# A nanobody against a DUF1798 family protein

The target is a DUF1798 family protein from Bacillaceae.

Target sequence: MNSQLANLIDQIYEEVLAKGLERFDNGNAIDKKSREGFEQVKVQTKHPFSLIDKWEEETLAAIPELPIYPNQVQNTKENMELLLLHSYYHDVKRKRFMELYHSIDYVMNQMKGKP

Starting nanobody, numbered sequentially along the chain: QVQLQESGGGLVQAGGSLRLSCAASGRSLSRYDMGWFRQAPGKEREFVTAIYRLEGGTNYADSVKGRFTISRDNAKNTAYLQMNSLKPEDTAVYYCAGDKVTPFIHQDLVDYWGQGTQVTVSS

This is the structural model for those sequences.
């Protein structure tokens, strides 16, 4: 796996997974009816969304050298986006949040070649 | 980054049908929730409908429920608005909109807009 893609995975672990879990467990839920709440989410998610988009692009470009399929890339991208938004709105149970987390972690470990 | 371009507007008689298209370029439409808005002369732009890409579904303004249908075709990178049983009060410029997080009721927060297509419904 090339160093650019490895660096993107590290950034996703920090900016999406770690910060998302911290926000889910210890942050205040944002009201889905609040205009100010949506504005906050839009501002704070611009960077994590750009990391997710870049990860998808680089992963698909490298797919012939990776032990994953294109549908896993699509599913993982959607899981990261769901996890990110749930971390702000707290609109799922922690069990569901952690299912997304572990699904993302599983695919990222496959990409790194970890057993 | 995404550019949106509407098409399919025109003149139609009351009771008629029209299908609007919103072609996206620069980025895949699958990255965005999609919506349609309209603006009649002398009025504020108003929400018509939205289709959400994640666990969301569709949402329709009460004035168009049962008559209008939003859809998307990610393979063609295009969203659609099927308008049936058209009325003179449906006359407006119709705008396609795209965003990652906004439920579209907060239109001032919507990131991407098309240029609009005119729909005129004659009596």
């Amino acid at each position: 796996m090339n160093s650019q893609l490895a660096n993107l995975i590290d950034q996703i672990y920090e900016e999406v997974l770690a910060k998302g879990l911290e926000r889910f467990d210890n942050g205040n839920a944002i009201d889905k009816k609040s205009r100010e709440g949506f504005e906050q989410v839009k501002v704070q998610t611009k960077h994590p969304f750009s990391l997710i988009d870049k990860w998808e692009e680089e992963t698909l470009a490298a797919i012939p050298e990776l032990p994953i399929y294109p549908n896993q890339v699509q599913n993982t991208k959607e899981n990261m986006e769901l996890l990110l938004l749930h971390s702000y709105y707290h609109d799922v149970k922690r069990k569901r949040f952690m299912e997304l987390y572990h699904s993302i972690d599983y695919v990222m470990n496959q990409m790194k070649g970890k057993p | 980054q995404v550019q949106l371009q509407e098409s399919g507007g025109g003149l139609v008689q009351a009771g008629g049908s029209l299908r609007l298209s919103c072609a996206a370029s620069g980025r895949s439409l699958s990255r965005y929730d999609m919506g349609w808005f309209r603006q009649a002369p002398g009025k504020e732009r108003e929400f018509v409908t939205a289709i959400y890409r994640l666990e969301g579904g569709t949402n329709y303004a009460d004035s168009v429920k049962g008559r209008f249908t939003i859809s998307r075709d990610n393979a063609k990178n295009t969203a659609y608005l099927q308008m049936n049983s058209l009325k003179p009060e449906d006359t407006a410029v119709y705008y396609c909109a795209g965003d990652k997080v906004t439920p579209f009721i907060h239109q001032d927060l919507v990131d991407y807009w098309g240029q609009g297509t005119q729909v005129t419904v004659s009596s």

All structures and outcomes here are computed predictions, and none has been checked by experiment.

## Leucine contacts and the CDR3 loop

The first candidate puts glutamate in place of the binder's Leu54, in CDR2, and tyrosine in place of Leu109, in CDR3. It is expected to be a much weaker binder. Leu54 rests against target Glu78, Glu81 and Leu82, where another acid would plausibly be repelled. Leu109 fits against target Arg35, Phe38 and Glu39, where a ring may be too bulky. The variant has no reliable modelled placement, so both explanations are inferences. The starting design remains the template, the best design so far and the basis for the next candidate.

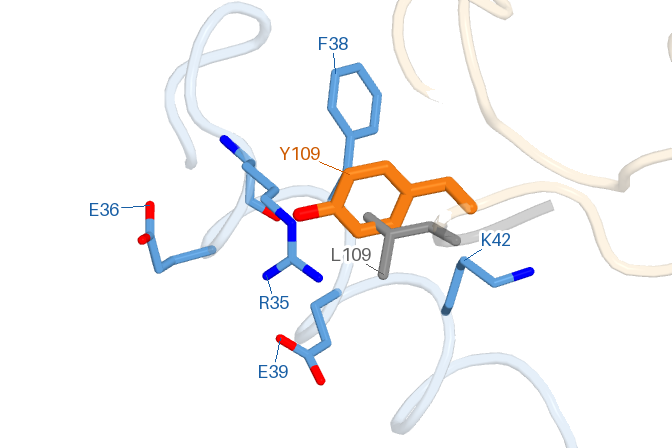
Tyrosine (orange) in place of Leu109 (gray), overlaid on the earlier pose, with target residues including Arg35, Phe38 and Glu39 in blue. The close-ups each come from a single predicted structure, whose polar contacts are dashed; the text counts only contacts that most of the models share.

Alanine in place of Ile105, together with isoleucine in place of Val110, is computed to be favorable. Neither CDR3 position touches the target consistently before or after, so the contacts do not explain the gain. An effect on the loop's shape is possible. Both substitutions enter the template.

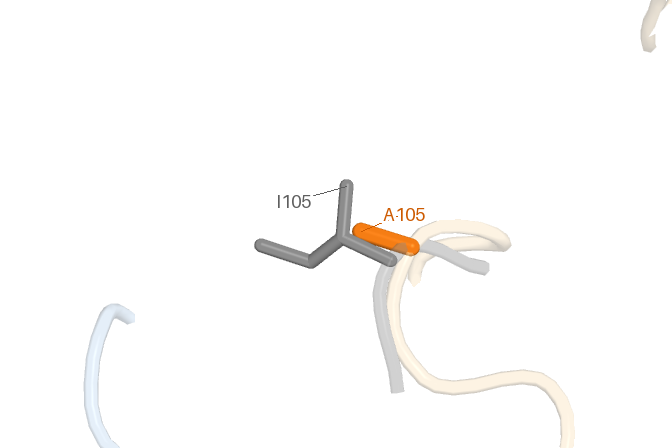
Alanine in place of Ile105, with no target residue near enough to draw.

## Charged contacts across the binding loops

With histidine in place of Arg31, in CDR1, and asparagine in place of Leu109, affinity is expected to fall sharply. Arg31 lies against target Asp53 and forms a salt bridge with Glu56, whereas histidine only leans on target Lys77. Asn109 keeps target Glu39 and makes a backbone hydrogen bond to Lys42, but gives up Arg35 and Phe38. The lost charge pair, the lost nonpolar contact or both could be responsible.

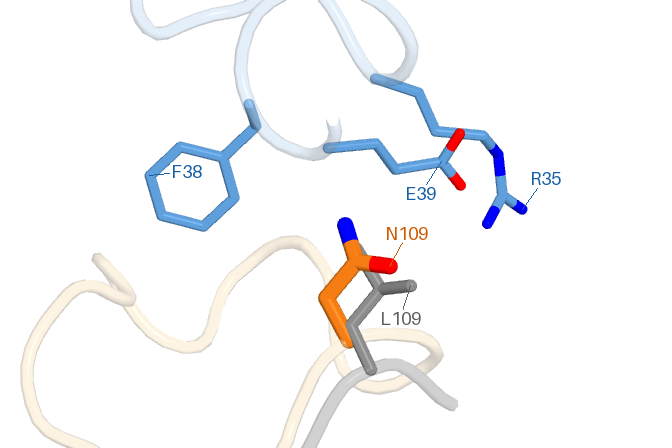
Asparagine in place of Leu109, beside target Arg35, Phe38 and Glu39.

The next candidate has lysine in place of Arg31, alanine in place of Asp99 and glutamate in place of Asp108, and is computed to be strongly unfavorable. In the template, the two CDR3 aspartates pair with target Lys42 and Arg35, respectively. Alanine removes a charge, while the other substitutions keep their charges but alter their reach. No dependable bound structure emerges to show which matters.

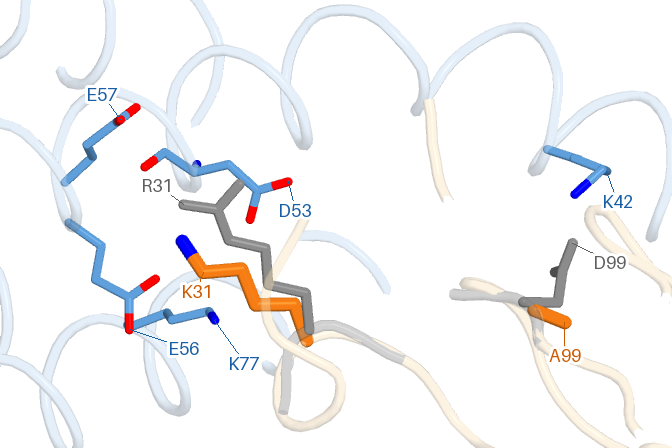
Lysine in place of Arg31 and alanine in place of Asp99, overlaid on the earlier pose near target Lys42, Asp53 and Glu56.

Aspartate in place of Glu55 and glutamate in place of Asp111 are together expected to reduce affinity greatly. The shorter acid in CDR2 no longer reaches target Leu82, and the longer acid in CDR3 trades a salt bridge with target Lys42 for a glancing contact. Binder Arg31 also stops resting on target Asp53, although binder His106 gains a hydrogen bond to the backbone of target Arg35. Both charges are conserved, which suggests that side-chain length matters at one or both positions.

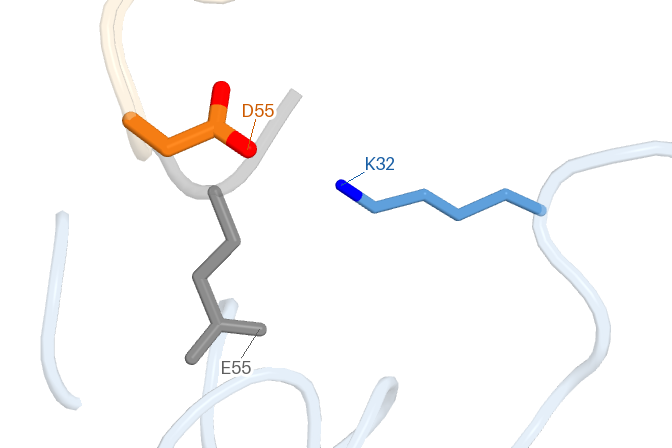
Aspartate in place of Glu55, with the old binder overlaid on the new pose and target Lys32 drawn.

Methionine in place of Arg53, asparagine in place of Val101 and tyrosine in place of Thr102 give what is expected to be a far weaker binder. In CDR2, Arg53 forms a salt bridge with target Glu81 that methionine cannot make. In CDR3, Val101 nestles among target Phe38, Val41, Lys42 and Phe49, a largely nonpolar setting that probably suits an amide poorly. Thr102 only grazes target Phe38. The variant's placement is uncertain, leaving its new contacts unknown.

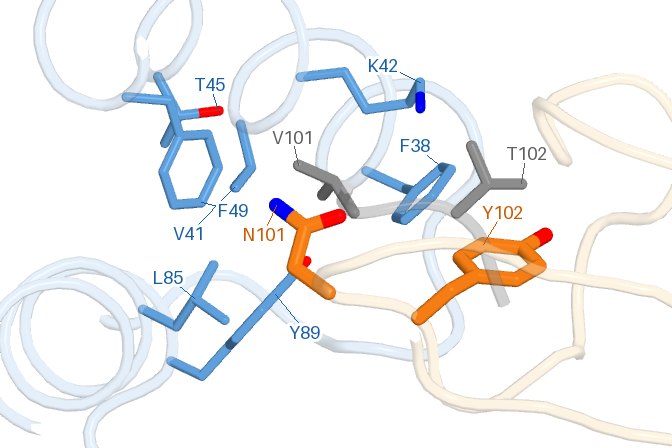
Asparagine in place of Val101 and tyrosine in place of Thr102, with target residues including Phe38, Val41 and Phe49.

## CDR1 and the neighborhood of target Glu81

Isoleucine in place of Met34 is computed to be about neutral. Neither side chain at this CDR1 position makes a lasting contact with the target, which is consistent with the outcome. The template keeps methionine.

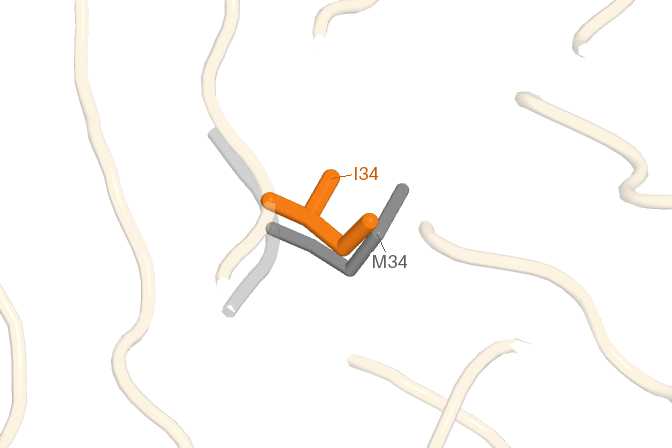
Isoleucine in place of Met34, with no target residue within drawing range.

Histidine in place of Arg53, on its own, is computed to be highly unfavorable. The salt bridge to target Glu81 dwindles to a faint touch, probably because histidine is shorter and mostly uncharged. The disturbance also spreads: binder Leu54 loses target Glu78, binder Arg31 shifts its close contact from target Asp53 to Lys77, and binder Glu55 approaches the like charge of target Asp91. Arg53 may therefore help to position its neighbors.

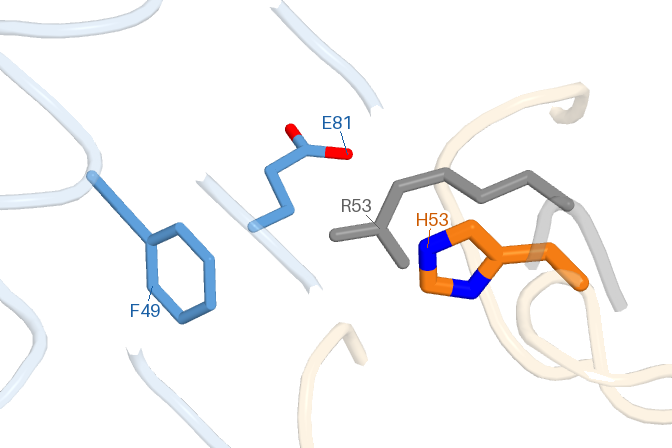
Histidine in place of Arg53, beside target Phe49 and Glu81.

A candidate with only lysine in place of Arg31 is expected to be a weaker binder. Lysine forms salt bridges with target Asp53 and Glu56 and stays near Lys77, but it lacks arginine's snug fit against Asp53. Positive charge alone seems insufficient here, and the broad, flat guanidinium group may supply useful contact surface.

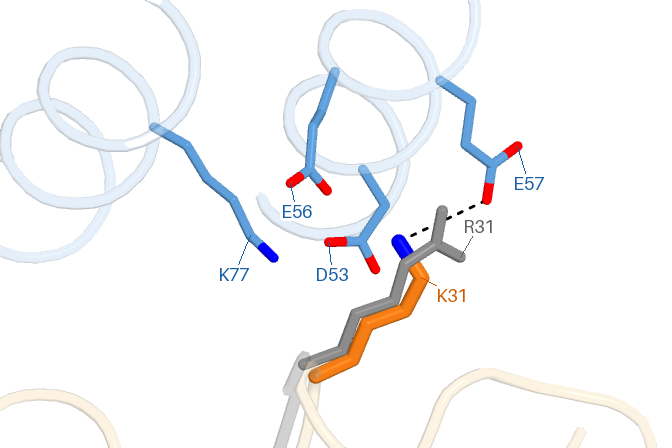
Lysine in place of Arg31, among target Asp53, Glu56, Glu57 and Lys77.

Threonine in place of Lys100, combined with isoleucine in place of His106, is expected to reduce affinity substantially. Both sit in CDR3. Lys100 lies along target Phe49 and pairs with Asp53 and Glu81, while His106 rests on target Arg35. Short, neutral threonine cannot form those salt bridges, but the paired change and an unresolved binding mode prevent assigning the loss to it.

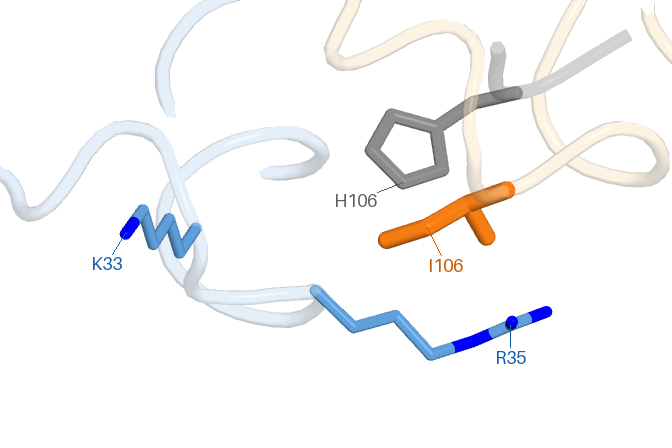
Isoleucine in place of His106, near target Lys33 and Arg35.

## The patches around target Leu82 and Phe38

Serine in place of Leu54, isoleucine in place of Thr102 and alanine in place of Asp111 are computed to be very unfavorable as a set. Serine offers little of the nonpolar surface that leucine presents to target Glu78, Glu81 and Leu82, and alanine cannot pair with target Lys42. Thr102 has only a marginal contact to lose. The complex is not reliably modelled, so these remain possible causes.

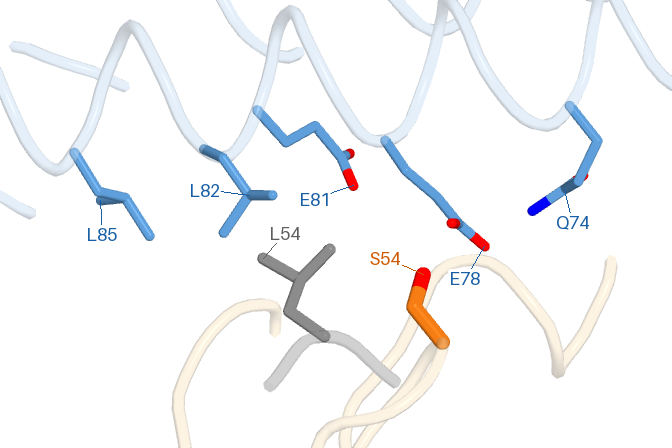
Serine in place of Leu54, overlaid on the earlier pose near target Glu78, Glu81 and Leu82.

Leucine in place of Glu55 is expected to reduce affinity. Glutamate sits against target Leu82, whereas leucine merely brushes Leu82 and His86. A nonpolar neighbor does not guarantee that a nonpolar substitution will fit, and glutamate's longer, more flexible side chain may simply reach this surface better.

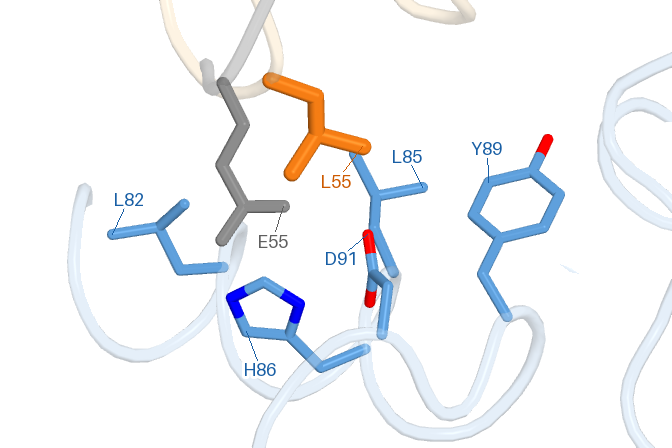
Leucine in place of Glu55 near target Leu82 and His86, with the old binder overlaid on the new pose.

Valine in place of Leu109 is computed to be unfavorable. Leucine spans target Arg35, Phe38 and Glu39. Of these, valine retains only Glu39, though it adds a backbone hydrogen bond to target Lys42. In this template, the shorter side chain apparently leaves part of the patch uncovered.

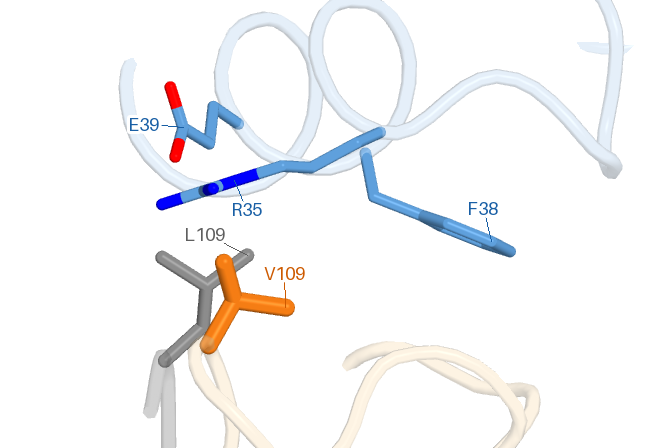
Valine in place of Leu109, facing target Arg35, Phe38 and Glu39.

Glutamate in place of Arg31, aspartate in place of Glu55 and alanine in place of Asp111 yield a candidate expected to bind more weakly. Glu31 pairs with target Lys77 but lies near the like charges of Asp53 and Glu81. Asp55 loses target Leu82, and Ala111 scarcely reaches target Lys42. Elsewhere, binder Arg27 gains a salt bridge with target Glu56 while nearing Lys77, and binder Leu54 exchanges target Glu78 for Leu85. The new pairings may partly offset the losses.

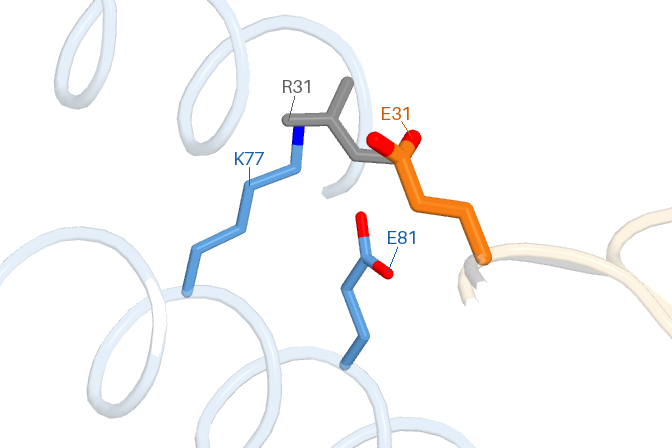
Glutamate in place of Arg31 near target Lys77 and Glu81, with the old binder overlaid on the new pose.

With glutamine in place of Glu55 and proline in place of Leu109, a large drop in affinity is expected. The original residues contact target Leu82 and the Phe38 patch, respectively, and the variant cannot be placed with confidence. Glutamine keeps the length but removes the charge. Proline restricts the backbone and has no amide hydrogen, so it could distort CDR3.

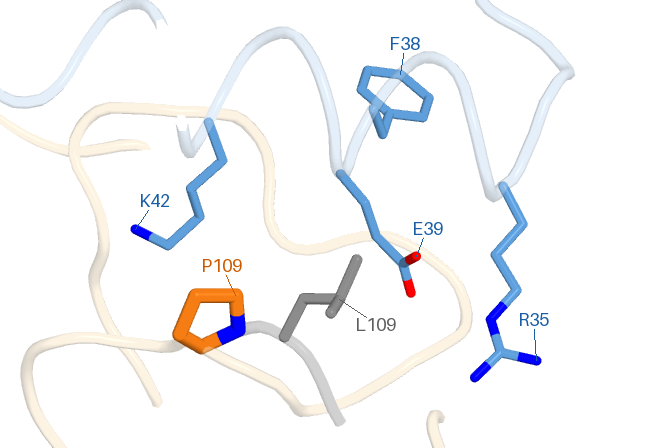
Proline in place of Leu109, with target Arg35, Phe38, Glu39 and Lys42.

Another candidate carries alanine in place of Leu54, glycine in place of Asp99 and arginine in place of His106, and is expected to be a much weaker binder. Alanine shrinks the side chain facing target Leu82, glycine removes a partner for target Lys42, and arginine puts a positive charge where histidine meets target Arg35. Any of these could hurt, and there is no trustworthy modelled complex to distinguish them.

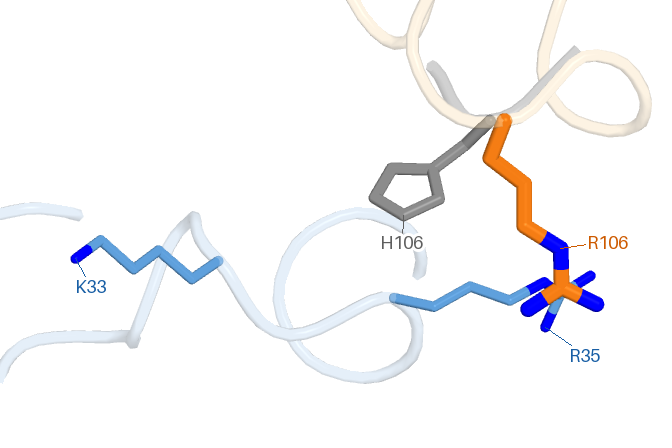
Arginine in place of His106, overlaid on the earlier pose beside target Lys33 and Arg35.

## CDR3 along the target's aromatic residues

Isoleucine in place of Met34, tyrosine in place of Pro103 and valine in place of Leu109 are together expected to enhance affinity. Where Pro103 meets target Phe38, tyrosine reaches target Lys32, in a loop, and Tyr89, in a helix. Val109 now covers target Arg35, Phe38 and Glu39, with a backbone hydrogen bond to Lys42, while Ile34 makes no steady contact.

Other CDR3 contacts shift too. Binder Val101 gains target Leu85 and a backbone hydrogen bond to Tyr89, and binder Ala105 settles on target Phe38. The salt bridges from Asp99 to target Lys42 and from Lys100 to target Glu81 disappear, as does the contact of His106 with target Arg35. Since Ile34 alone is neutral and Val109 alone unfavorable, Tyr103 or its interplay with them may explain the gain, but it is not tested alone. All three substitutions enter the template.

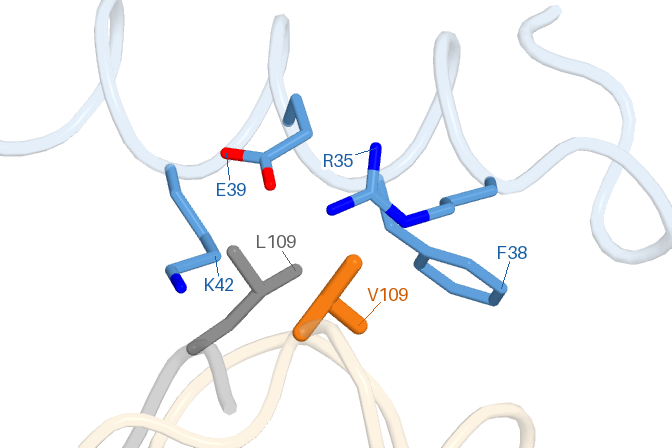
Valine in place of Leu109, alongside target Arg35, Phe38, Glu39 and Lys42.

Phenylalanine in place of Arg53, tyrosine in place of Ala105 and arginine in place of Asp111 are computed to be strongly unfavorable. Phenylalanine cannot keep the salt bridge to target Glu81, tyrosine may crowd target Phe38, and arginine sets a like charge where aspartate pairs with target Lys42. These readings rest on the template's contacts, because the variant's binding mode is uncertain.

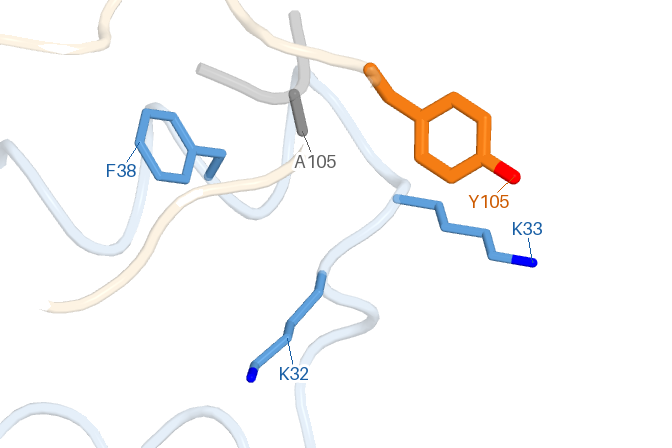
Tyrosine in place of Ala105, near target Lys32, Lys33 and Phe38.

With arginine in place of Lys100, the candidate is expected to be a stronger binder. In the current template, lysine simply lies against target Phe49. Arginine keeps that contact and forms salt bridges with target Asp53 and Glu81. Its wide guanidinium group can engage both acids, which apparently outweighs the nearby positive charge of target Lys77. The substitution is kept.

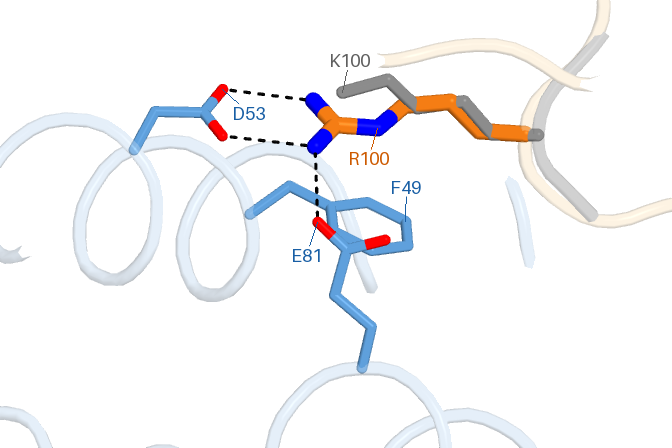
Arginine in place of Lys100, with target Phe49, Asp53 and Glu81.

## The interface as a whole

That last candidate is the best overall. It carries Ile34, Arg100, Tyr103, Ala105, Val109 and Ile110, has a confidently predicted interface, and is expected to be a much stronger binder than the starting nanobody.

Final sequence: QVQLQESGGGLVQAGGSLRLSCAASGRSLSRYDIGWFRQAPGKEREFVTAIYRLEGGTNYADSVKGRFTISRDNAKNTAYLQMNSLKPEDTAVYYCAGDRVTYFAHQDVIDYWGQGTQVTVSS

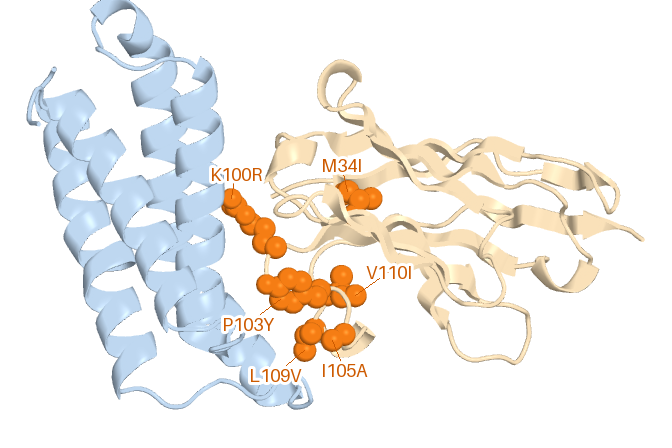
The final complex, with the target pale blue, the binder pale orange and side chains that differ from the start as orange spheres.

The predictions favor long, positively charged side chains facing the target's acids: binder Arg31 for target Asp53 and Glu57, Arg53 for target Glu81, and Arg100 for target Asp53 and Glu81. Single substitutions support arginine at all three positions, even over lysine at 31 and 100. In CDR2, Leu54 and Glu55 cover target Leu82, and glutamate is preferred to leucine at 55.

In CDR3, the favored arrangement sets nonpolar Val101 among target Val41, Lys42, Phe49 and Leu85, and aromatic Tyr103 against target Lys32 and Tyr89. Binder Thr102, Ala105 and His106 gather around target Phe38, and the short acid Asp111 pairs with target Lys42. Position 109 suits a branched nonpolar residue, with valine's value apparently depending on the rest of the loop.

The predictions argue most directly against replacing the three arginines. With less certainty, because the substitutions come in groups, they also disfavor small or polar residues at binder position 54, a polar residue at 101, a bulky ring at 105, asparagine, tyrosine or proline at 109, and changes of length or charge at 55 and 111.